The surface covered by this nanobody (VHH) lay on a DUF2267 domain-containing protein and was mostly helical. It combined nonpolar leucine, isoleucine and valine side chains with tyrosines, a pair of neighboring arginines and several acidic residues, and it extended onto a loop near the amino terminus. Every structure and outcome described here was computed, not measured in a laboratory.

Target sequence: MAFTGVDHLDHSIDTTNRWLDDLAKELGTEERREAYRALRGWLHTLRDRLTVQTGAHFAAQLPEIFRGVYYDGWSPSSVPMKYNREQYLDAFCDSSSIRGPAAAPALASVTRCMRRHLGRGALDHAFDQLPKDVRSLLDPGDRDAVSDTGNEAW

Starting nanobody: QVQLQESGGGLVQPGGSLRLSCAASGSSSGFVLMGWYRQDPGKGRELVALIESAHVAEYAGSVKGRFTISRDNAKNTVYLEMSSLKPEDTAVYYCNALGLDDDDHFTSFWGQGTQVTVSS

The predicted pose of the binder on its target:
Amino acid sequence: MAFTGVDHLDHSIDTTNRWLDDLAKELGTEERREAYRALRGWLHTLRDRLTVQTGAHFAAQLPEIFRGVYYDGWSPSSVPMKYNREQYLDAFCDSSSIRGPAAAPALASVTRCMRRHLGRGALDHAFDQLPKDVRSLLDPGDRDAVSDTGNEAW
Amino acid sequence: QVQLQESGGGLVQPGGSLRLSCAASGSSSGFVLMGWYRQDPGKGRELVALIESAHVAEYAGSVKGRFTISRDNAKNTVYLEMSSLKPEDTAVYYCNALGLDDDDHFTSFWGQGTQVTVSS
């Protein structure tokens, strides 16, 4: 008896819902819809910044449902959108409905959640294609990069 | 409430064609995946075809080249064009749509099923 198609779908659904629960916790929200909007905005903004080839490689690592979200509304003839840092934030805000000073922290929160579930190295190929200031926005993992000897000189 | 309404099933001779339709309603966020599954009596459901909102389709090997899935995102409707039908294709065909429920969990929504019978 072959239930493999249905069993695969059930596994994908369960995985996706666990990721959303984890993301809601990371964002400090009880509103699951807010977590979904943040995730969707993160995926769409990254998708639109990547070339078709790099984007396809990245999307292949996503759970099936998030790959569907990634490609929703995608226009391959329009990518890559060559966002600078501020344009990237604006695109994310528009897509996620997150506004103001919450936007950059939300991007960082989604990145941390994605690394936790995909594995640490899974995002590196896609992120290597980004301008440094956009990458720092998504992955401020270098927050300890501020030197202890920092320029406190007189 | 999400509701799926299927149509297009029936009796057809081997080598014949049918077109199934399934209209989904009741979701404010749309559906990221839509598809068709089928089930023989006393057996489990098996995947026939899936289609993403970007129109990327996936097919079971047994129907590849004979069936075509398509979707109309504006109408939240998925179609299955079945050609070169064989007696082995006889089954109840179920529409599936995957999207967010009222608690914003991803879940599958299923139609009631439509019978396809391929027989001389």

Residues are numbered sequentially along each chain, not by an antibody convention. At the start, the binder's CDR3 supplied much of the interface: Leu98 lay against target Ile13 and Ile65, Leu100 against target Tyr36, and Phe106 among target Thr16, Leu20, Tyr36 and Ile65. Binder Asp104 and His105 engaged the region around target Arg32 and Arg33. CDR1 and CDR2 addressed the target's stretch from Glu64 to Asp72, and framework Tyr37 rested on target Val6. Each design was made from, and compared with, the best one so far, called the incumbent.

The first design carried p.Glu52Thr + p.Asp104Glu + p.Phe106Val and was predicted to bind the target worse. In the incumbent, binder Glu52 and Asp104 had formed salt bridges with target Arg67 and Arg33, respectively, while Phe106 occupied a largely nonpolar patch. The variant could not be placed reliably on the target. Trading an aromatic ring for a small valine may have cost packing, but the three effects could not be separated. The starting design remained the incumbent.

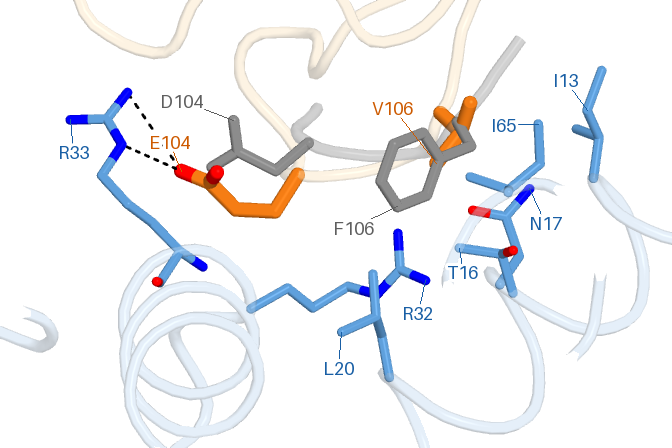
Binder changes p.Phe106Val and p.Asp104Glu near target Thr16, Leu20, Arg32, Arg33 and Ile65, with old side chains gray, new ones orange and target residues blue. In every panel, a dashed line is a polar contact in that particular model; some don't hold up in repeat predictions, and the text doesn't count them.

The CDR1 change p.Val32Ile probably improved binding, according to the prediction. Binder Val32 had touched target Val69, whereas isoleucine reached both Gly68 and Val69. Glycine leaves the surface of a helix open to close approach, and the extra carbon plausibly filled that space while preserving the branched, nonpolar character of the position. This design became the incumbent.

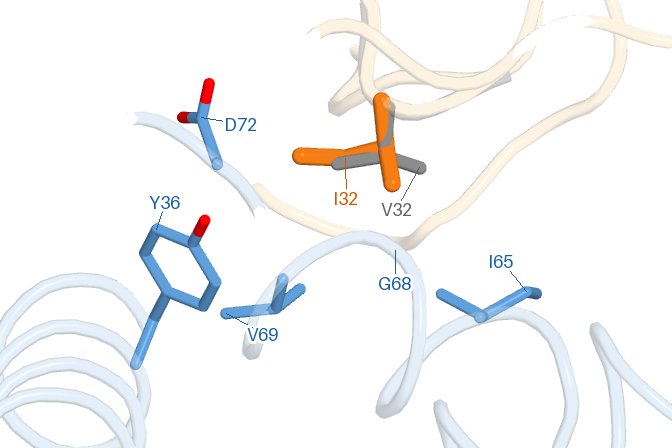
Binder change p.Val32Ile beside target Ile65, Gly68, Val69 and Asp72.

Next came p.Ser53Thr + p.Asp104Glu + p.Phe106Ser, for which predicted affinity worsened greatly. Binder Ser53 had hydrogen-bonded to target Asp72, Asp104 had paired with target Arg33, and Phe106 had lain against a patch that included target Leu20, Ile65 and Val69. No dependable arrangement emerged for the new complex. A small, polar serine seemed a poor substitute for the ring, although its two companions could also have contributed. None of the three was kept.

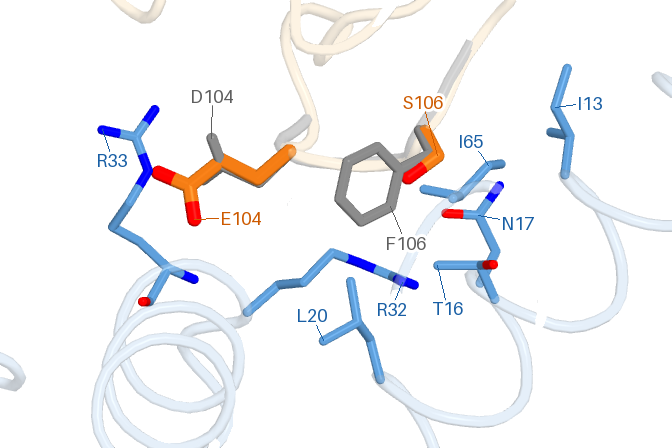
Binder changes p.Phe106Ser and p.Asp104Glu, laid onto the earlier pose, with target Leu20, Arg32, Arg33 and Ile65.

For p.Ala54Gly in CDR2, the computation gave weaker binding. Binder Ala54 had rested on target Tyr71, and glycine made no lasting contact. The binder also shifted, gaining framework contacts with target Phe3 and Thr4 while losing some with Val6, as well as a salt bridge from its Glu58 to target Arg67. The alanine methyl group may therefore have helped to seat the loop, and it was retained.

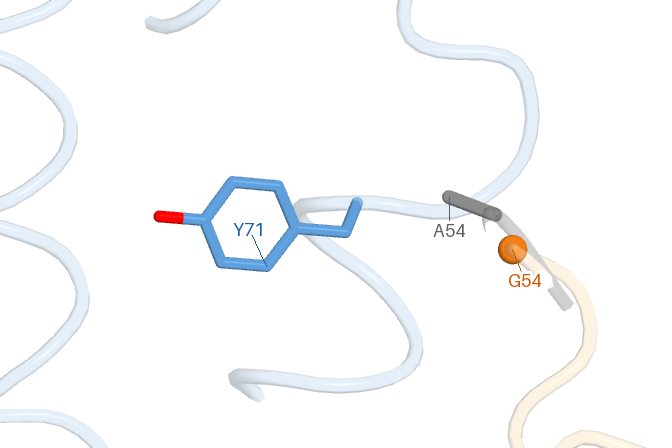
Binder change p.Ala54Gly next to target Tyr71.

The binder with p.Leu100Phe was predicted to be comparable to the incumbent. This CDR3 leucine had contacted target Tyr36, and the larger ring reached Leu20 and Arg32 as well. Other contacts formed nearby, but binder Glu52 and Glu58 both lost their salt bridges to target Arg67. Gains and losses may have offset each other, and the change was not adopted.

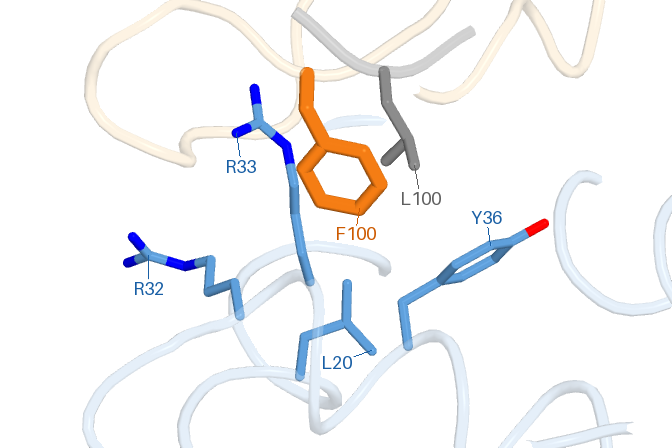
Binder change p.Leu100Phe among target Leu20, Arg32, Arg33 and Tyr36.

With p.Asp104Gly in CDR3, the nanobody was predicted to bind far better. Aspartate had lain against target Arg32 and Arg33 and formed a salt bridge with the latter, whereas glycine only grazed them and Leu20. The binder moved, however: its Asp101 gained a backbone hydrogen bond to target Arg33, and its Thr107 and Ser108 engaged target Phe3, while the salt bridges to target Arg67 disappeared. Removing the side chain plausibly let the loop settle into a fit worth more than the lost charge pairs. This design became the incumbent.

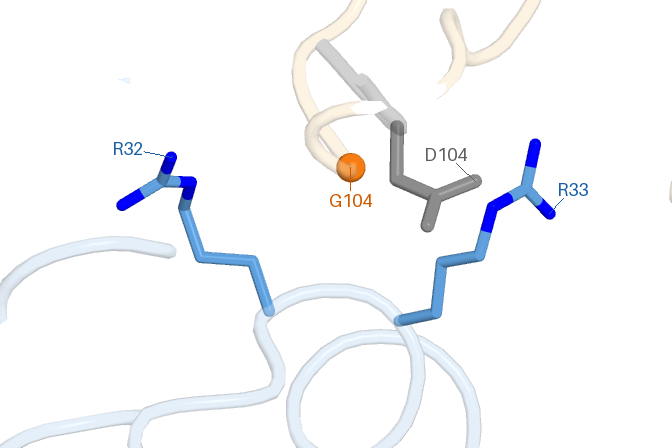
Binder change p.Asp104Gly beside target Arg32 and Arg33.

The change p.Phe106Ile was computed as likely to impair binding. Isoleucine preserved the backbone hydrogen bond to target Asn17 and the packing against Leu20 and Ile65, but no longer reached Thr16 or Tyr36. Binder Leu98 also lost its contact with target Ile65. Nonpolar character alone was apparently insufficient where a broad ring had spanned the patch, and phenylalanine stayed.

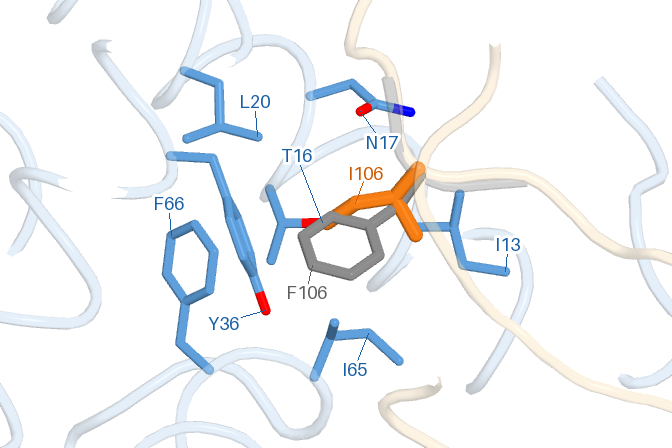
Binder change p.Phe106Ile among target Thr16, Asn17, Leu20, Tyr36 and Ile65.

The following design introduced p.Asp102Trp, and predicted affinity was maintained. Both the old and the new CDR3 side chain merely brushed target Arg33, although neighboring binder Asp103 gained a salt bridge with target Arg32. Tolerance of so large a difference in size and charge suggested that position 102 lay at the margin of the interface. The incumbent was unchanged.

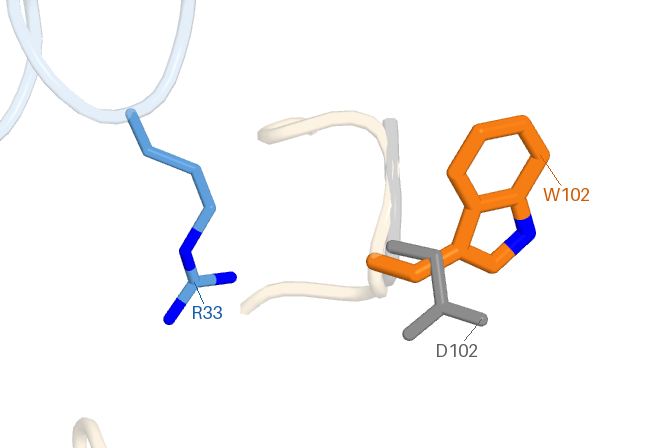
Binder change p.Asp102Trp near target Arg33.

For p.Ser108Thr, late in CDR3, the computed result was much weaker binding. Threonine, like serine, lay against target Phe3 and hydrogen-bonded to its backbone, and the only contact lost was between binder Tyr37 and target Val6. The added methyl group may have been awkward beside the target's amino-terminal loop, but the contacts did not explain an effect this large. The change was discarded.

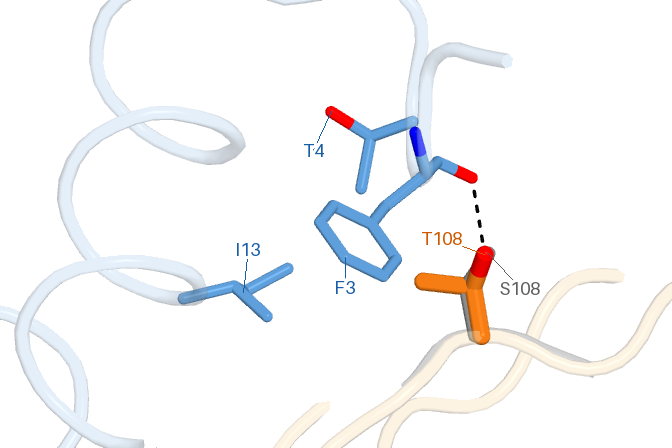
Binder change p.Ser108Thr with target Phe3, Thr4 and Ile13.

The design with p.Phe106Tyr was predicted to be a far weaker binder than the incumbent. Tyrosine met the same target residues as phenylalanine and kept the backbone bond to Asn17. Elsewhere, binder Ala54 parted from target Tyr71, and binder Leu98 from target Ile65. A hydroxyl group is costly to bury without a hydrogen-bonding partner, which offered one possible explanation. The incumbent stood.

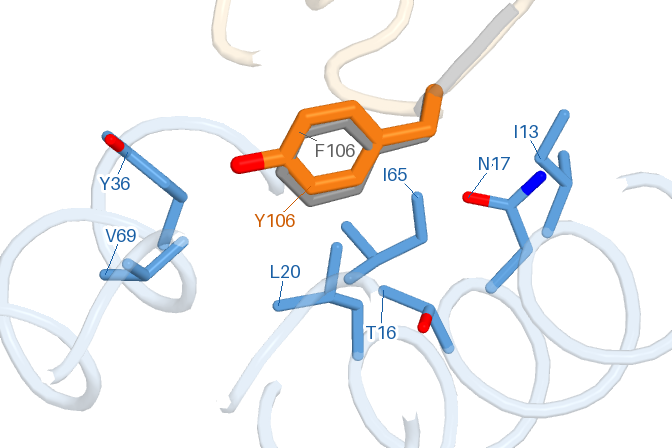
Binder change p.Phe106Tyr among target Thr16, Leu20, Tyr36, Ile65 and Val69.

At the same position, p.Phe106His made the nanobody bind far worse in the prediction. Phenylalanine had fitted among target Thr16, Leu20, Tyr36 and Ile65, but the histidine variant had no trustworthy placement from which to read contacts. Its ring is smaller and more polar, so the result was consistent with a site that needed more than aromaticity. Phenylalanine was again retained.

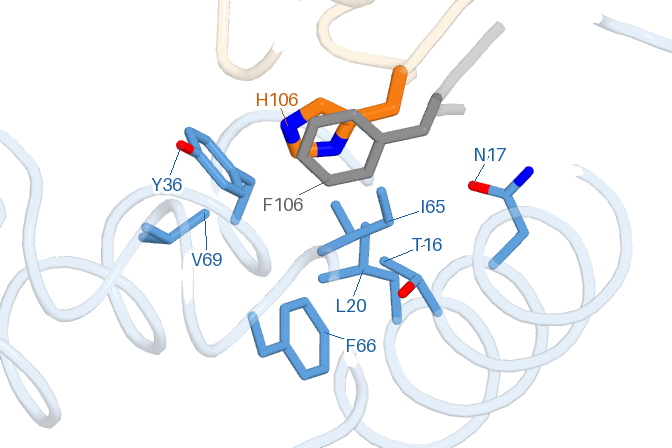
Binder change p.Phe106His, laid onto the earlier pose, with target Thr16, Leu20, Tyr36 and Ile65.

The CDR3 combination p.Leu100Met + p.His105Tyr + p.Ser108Ala probably improved binding, as modelled. Methionine kept the contact with target Tyr36 and extended to Arg33. Tyrosine still lay against target Asn17 and Arg32, without histidine's hydrogen bonds to Asp21 and Arg32, and alanine stayed on target Phe3 without serine's hydrogen bond. Binder Gly104 gained a backbone bond to target Arg32, and binder Ser29 and Ile32 reached target Tyr36 and Asp72, respectively. Better packing may have outweighed the lost bonds, though no single change could be credited. All three entered the new incumbent.

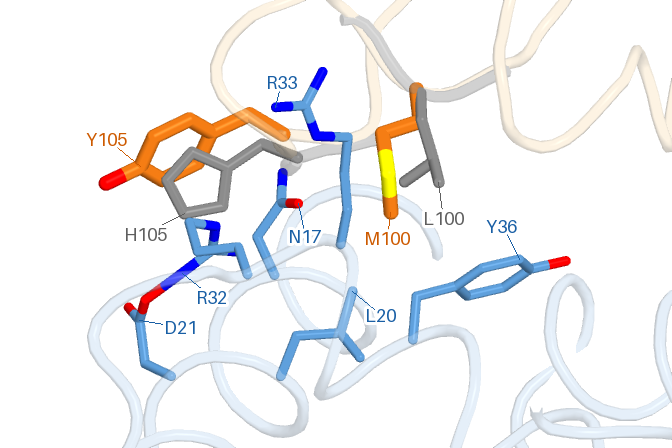
Binder changes p.His105Tyr and p.Leu100Met with target Asn17, Asp21, Arg32, Arg33 and Tyr36.

Then came p.Phe106Trp, with predicted affinity essentially maintained. Tryptophan kept the contacts with target Thr16, Tyr36 and Ile65 and the backbone bond to Asn17, giving up only Leu20. Its broad, mostly nonpolar ring seemed to supply what isoleucine, tyrosine and histidine had not. It offered no clear advantage, however, and was not carried forward.

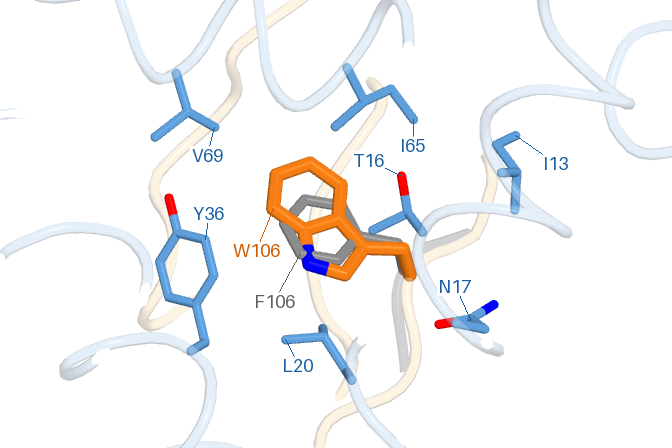
Binder change p.Phe106Trp among target Thr16, Asn17, Leu20, Tyr36 and Ile65.

For p.Leu50Asn + p.Gly104Pro + p.Phe106Arg, the computation indicated much weaker binding. Binder Leu50 had touched target Leu9, the Gly104 backbone had bonded to target Arg32, and Phe106 had filled its usual patch. The variant's position on the target was uncertain. Each change carried a plausible cost, since asparagine replaced a nonpolar group, proline constrained the backbone and arginine brought charge to a nonpolar site. Their shares could not be determined, and all were dropped.

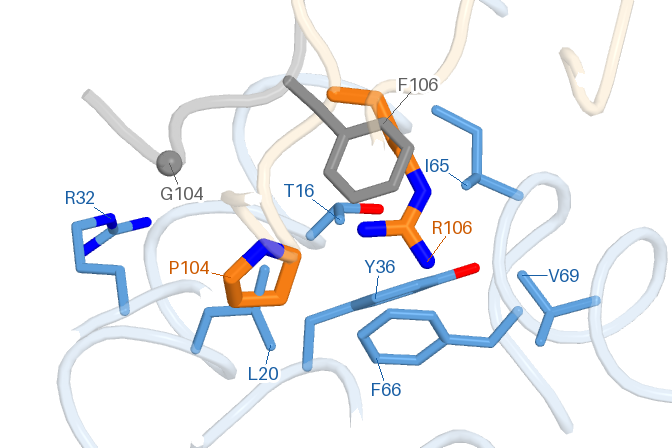
Binder changes p.Phe106Arg and p.Gly104Pro, laid onto the earlier pose, with target Leu20, Arg32, Tyr36 and Ile65.

The binder bearing p.Glu58Arg in CDR2 was modelled as about equal to the incumbent. Glutamate had sat near the similarly charged target Glu64, and arginine turned that encounter into a salt bridge. The lack of benefit may have reflected screening by water, which weakens both attraction and repulsion between exposed charges. Glutamate remained.

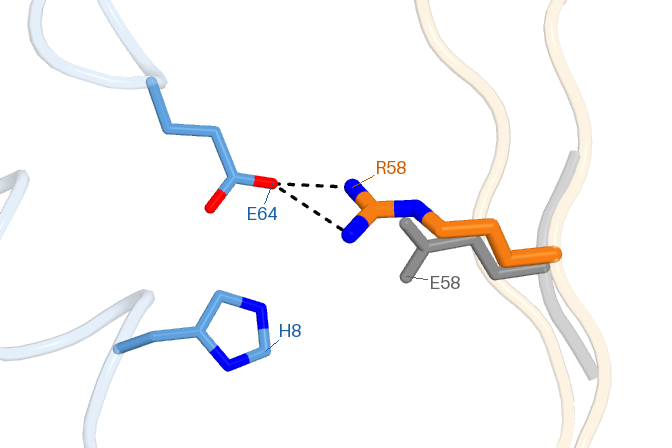
Binder change p.Glu58Arg near target His8 and Glu64.

The change p.Gly104Lys was predicted to make the nanobody bind worse. The backbone hydrogen bond to target Arg32 gave way to a glancing contact, and binder Asp103 came close to another acid, target Glu31. A positive charge beside the target's arginines was possibly unwelcome. Yet aspartate had also fared worse than glycine, so the simpler inference was that this position benefited from small size or backbone freedom. Glycine was kept.

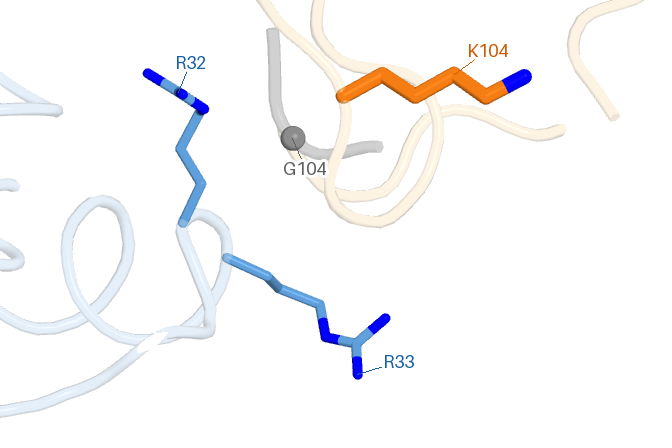
Binder change p.Gly104Lys beside target Arg32 and Arg33.

In CDR2, p.Leu50Ile probably made no difference to modelled binding. Both side chains rested against target Leu9. The two are equal in size and similarly nonpolar, and this contact appeared indifferent to where the chain branched. The incumbent kept its leucine.

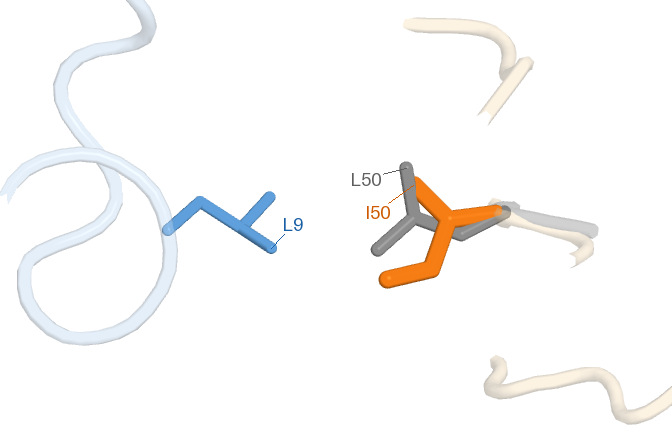
Binder change p.Leu50Ile next to target Leu9.

Another design combined p.Ile32Val + p.Met100Leu + p.Gly104Asp, and predicted affinity worsened. These changes restored three starting residues. Valine touched target Ile65 and Gly68 but lost Val69 and Asp72, while leucine kept target Tyr36 but lost Arg33. Aspartate recovered its salt bridge with target Arg33. The outcome agreed with the earlier single changes at binder positions 32 and 104, though it did not isolate the value of methionine. The reversions were rejected.

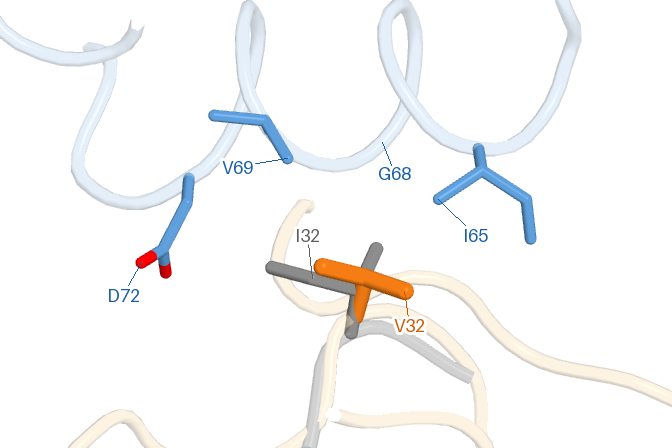
Binder change p.Ile32Val beside target Ile65, Gly68, Val69 and Asp72.

The best design overall thus carried p.Val32Ile + p.Leu100Met + p.Asp104Gly + p.His105Tyr + p.Ser108Ala. It was predicted to bind far better than the starting nanobody, and its interface was modelled with confidence.

Final nanobody: QVQLQESGGGLVQPGGSLRLSCAASGSSSGFILMGWYRQDPGKGRELVALIESAHVAEYAGSVKGRFTISRDNAKNTVYLEMSSLKPEDTAVYYCNALGMDDDGYFTAFWGQGTQVTVSS

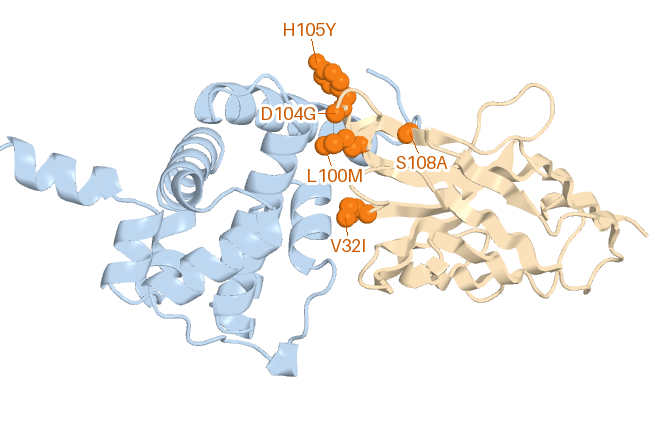
The whole final complex, with the target pale blue, the binder pale orange and the side chains that differ from the start as orange spheres.

Taken together, the predictions favored an interface led by CDR3, with a broad, nonpolar ring at binder position 106. Phenylalanine or tryptophan served against target Thr16, Tyr36 and Ile65, whereas isoleucine fell short and tyrosine and histidine fell far short. They favored glycine at binder position 104 over either charge tested, even though target Arg32 and Arg33 seemed to invite an acid. Around this center they preferred binder Ile32 against target Gly68 and Val69, and binder Ala54 against target Tyr71. Binder Met100, Tyr105 and Ala108 were favored as a group, and either leucine or isoleucine at position 50 suited target Leu9.

The predictions argued against threonine at binder position 108 and glycine at 54, and found little to gain from tryptophan at 102 or a reversed charge at 58. On this surface, well-fitted nonpolar side chains and an unencumbered CDR3 loop appeared to count for more than additional salt bridges.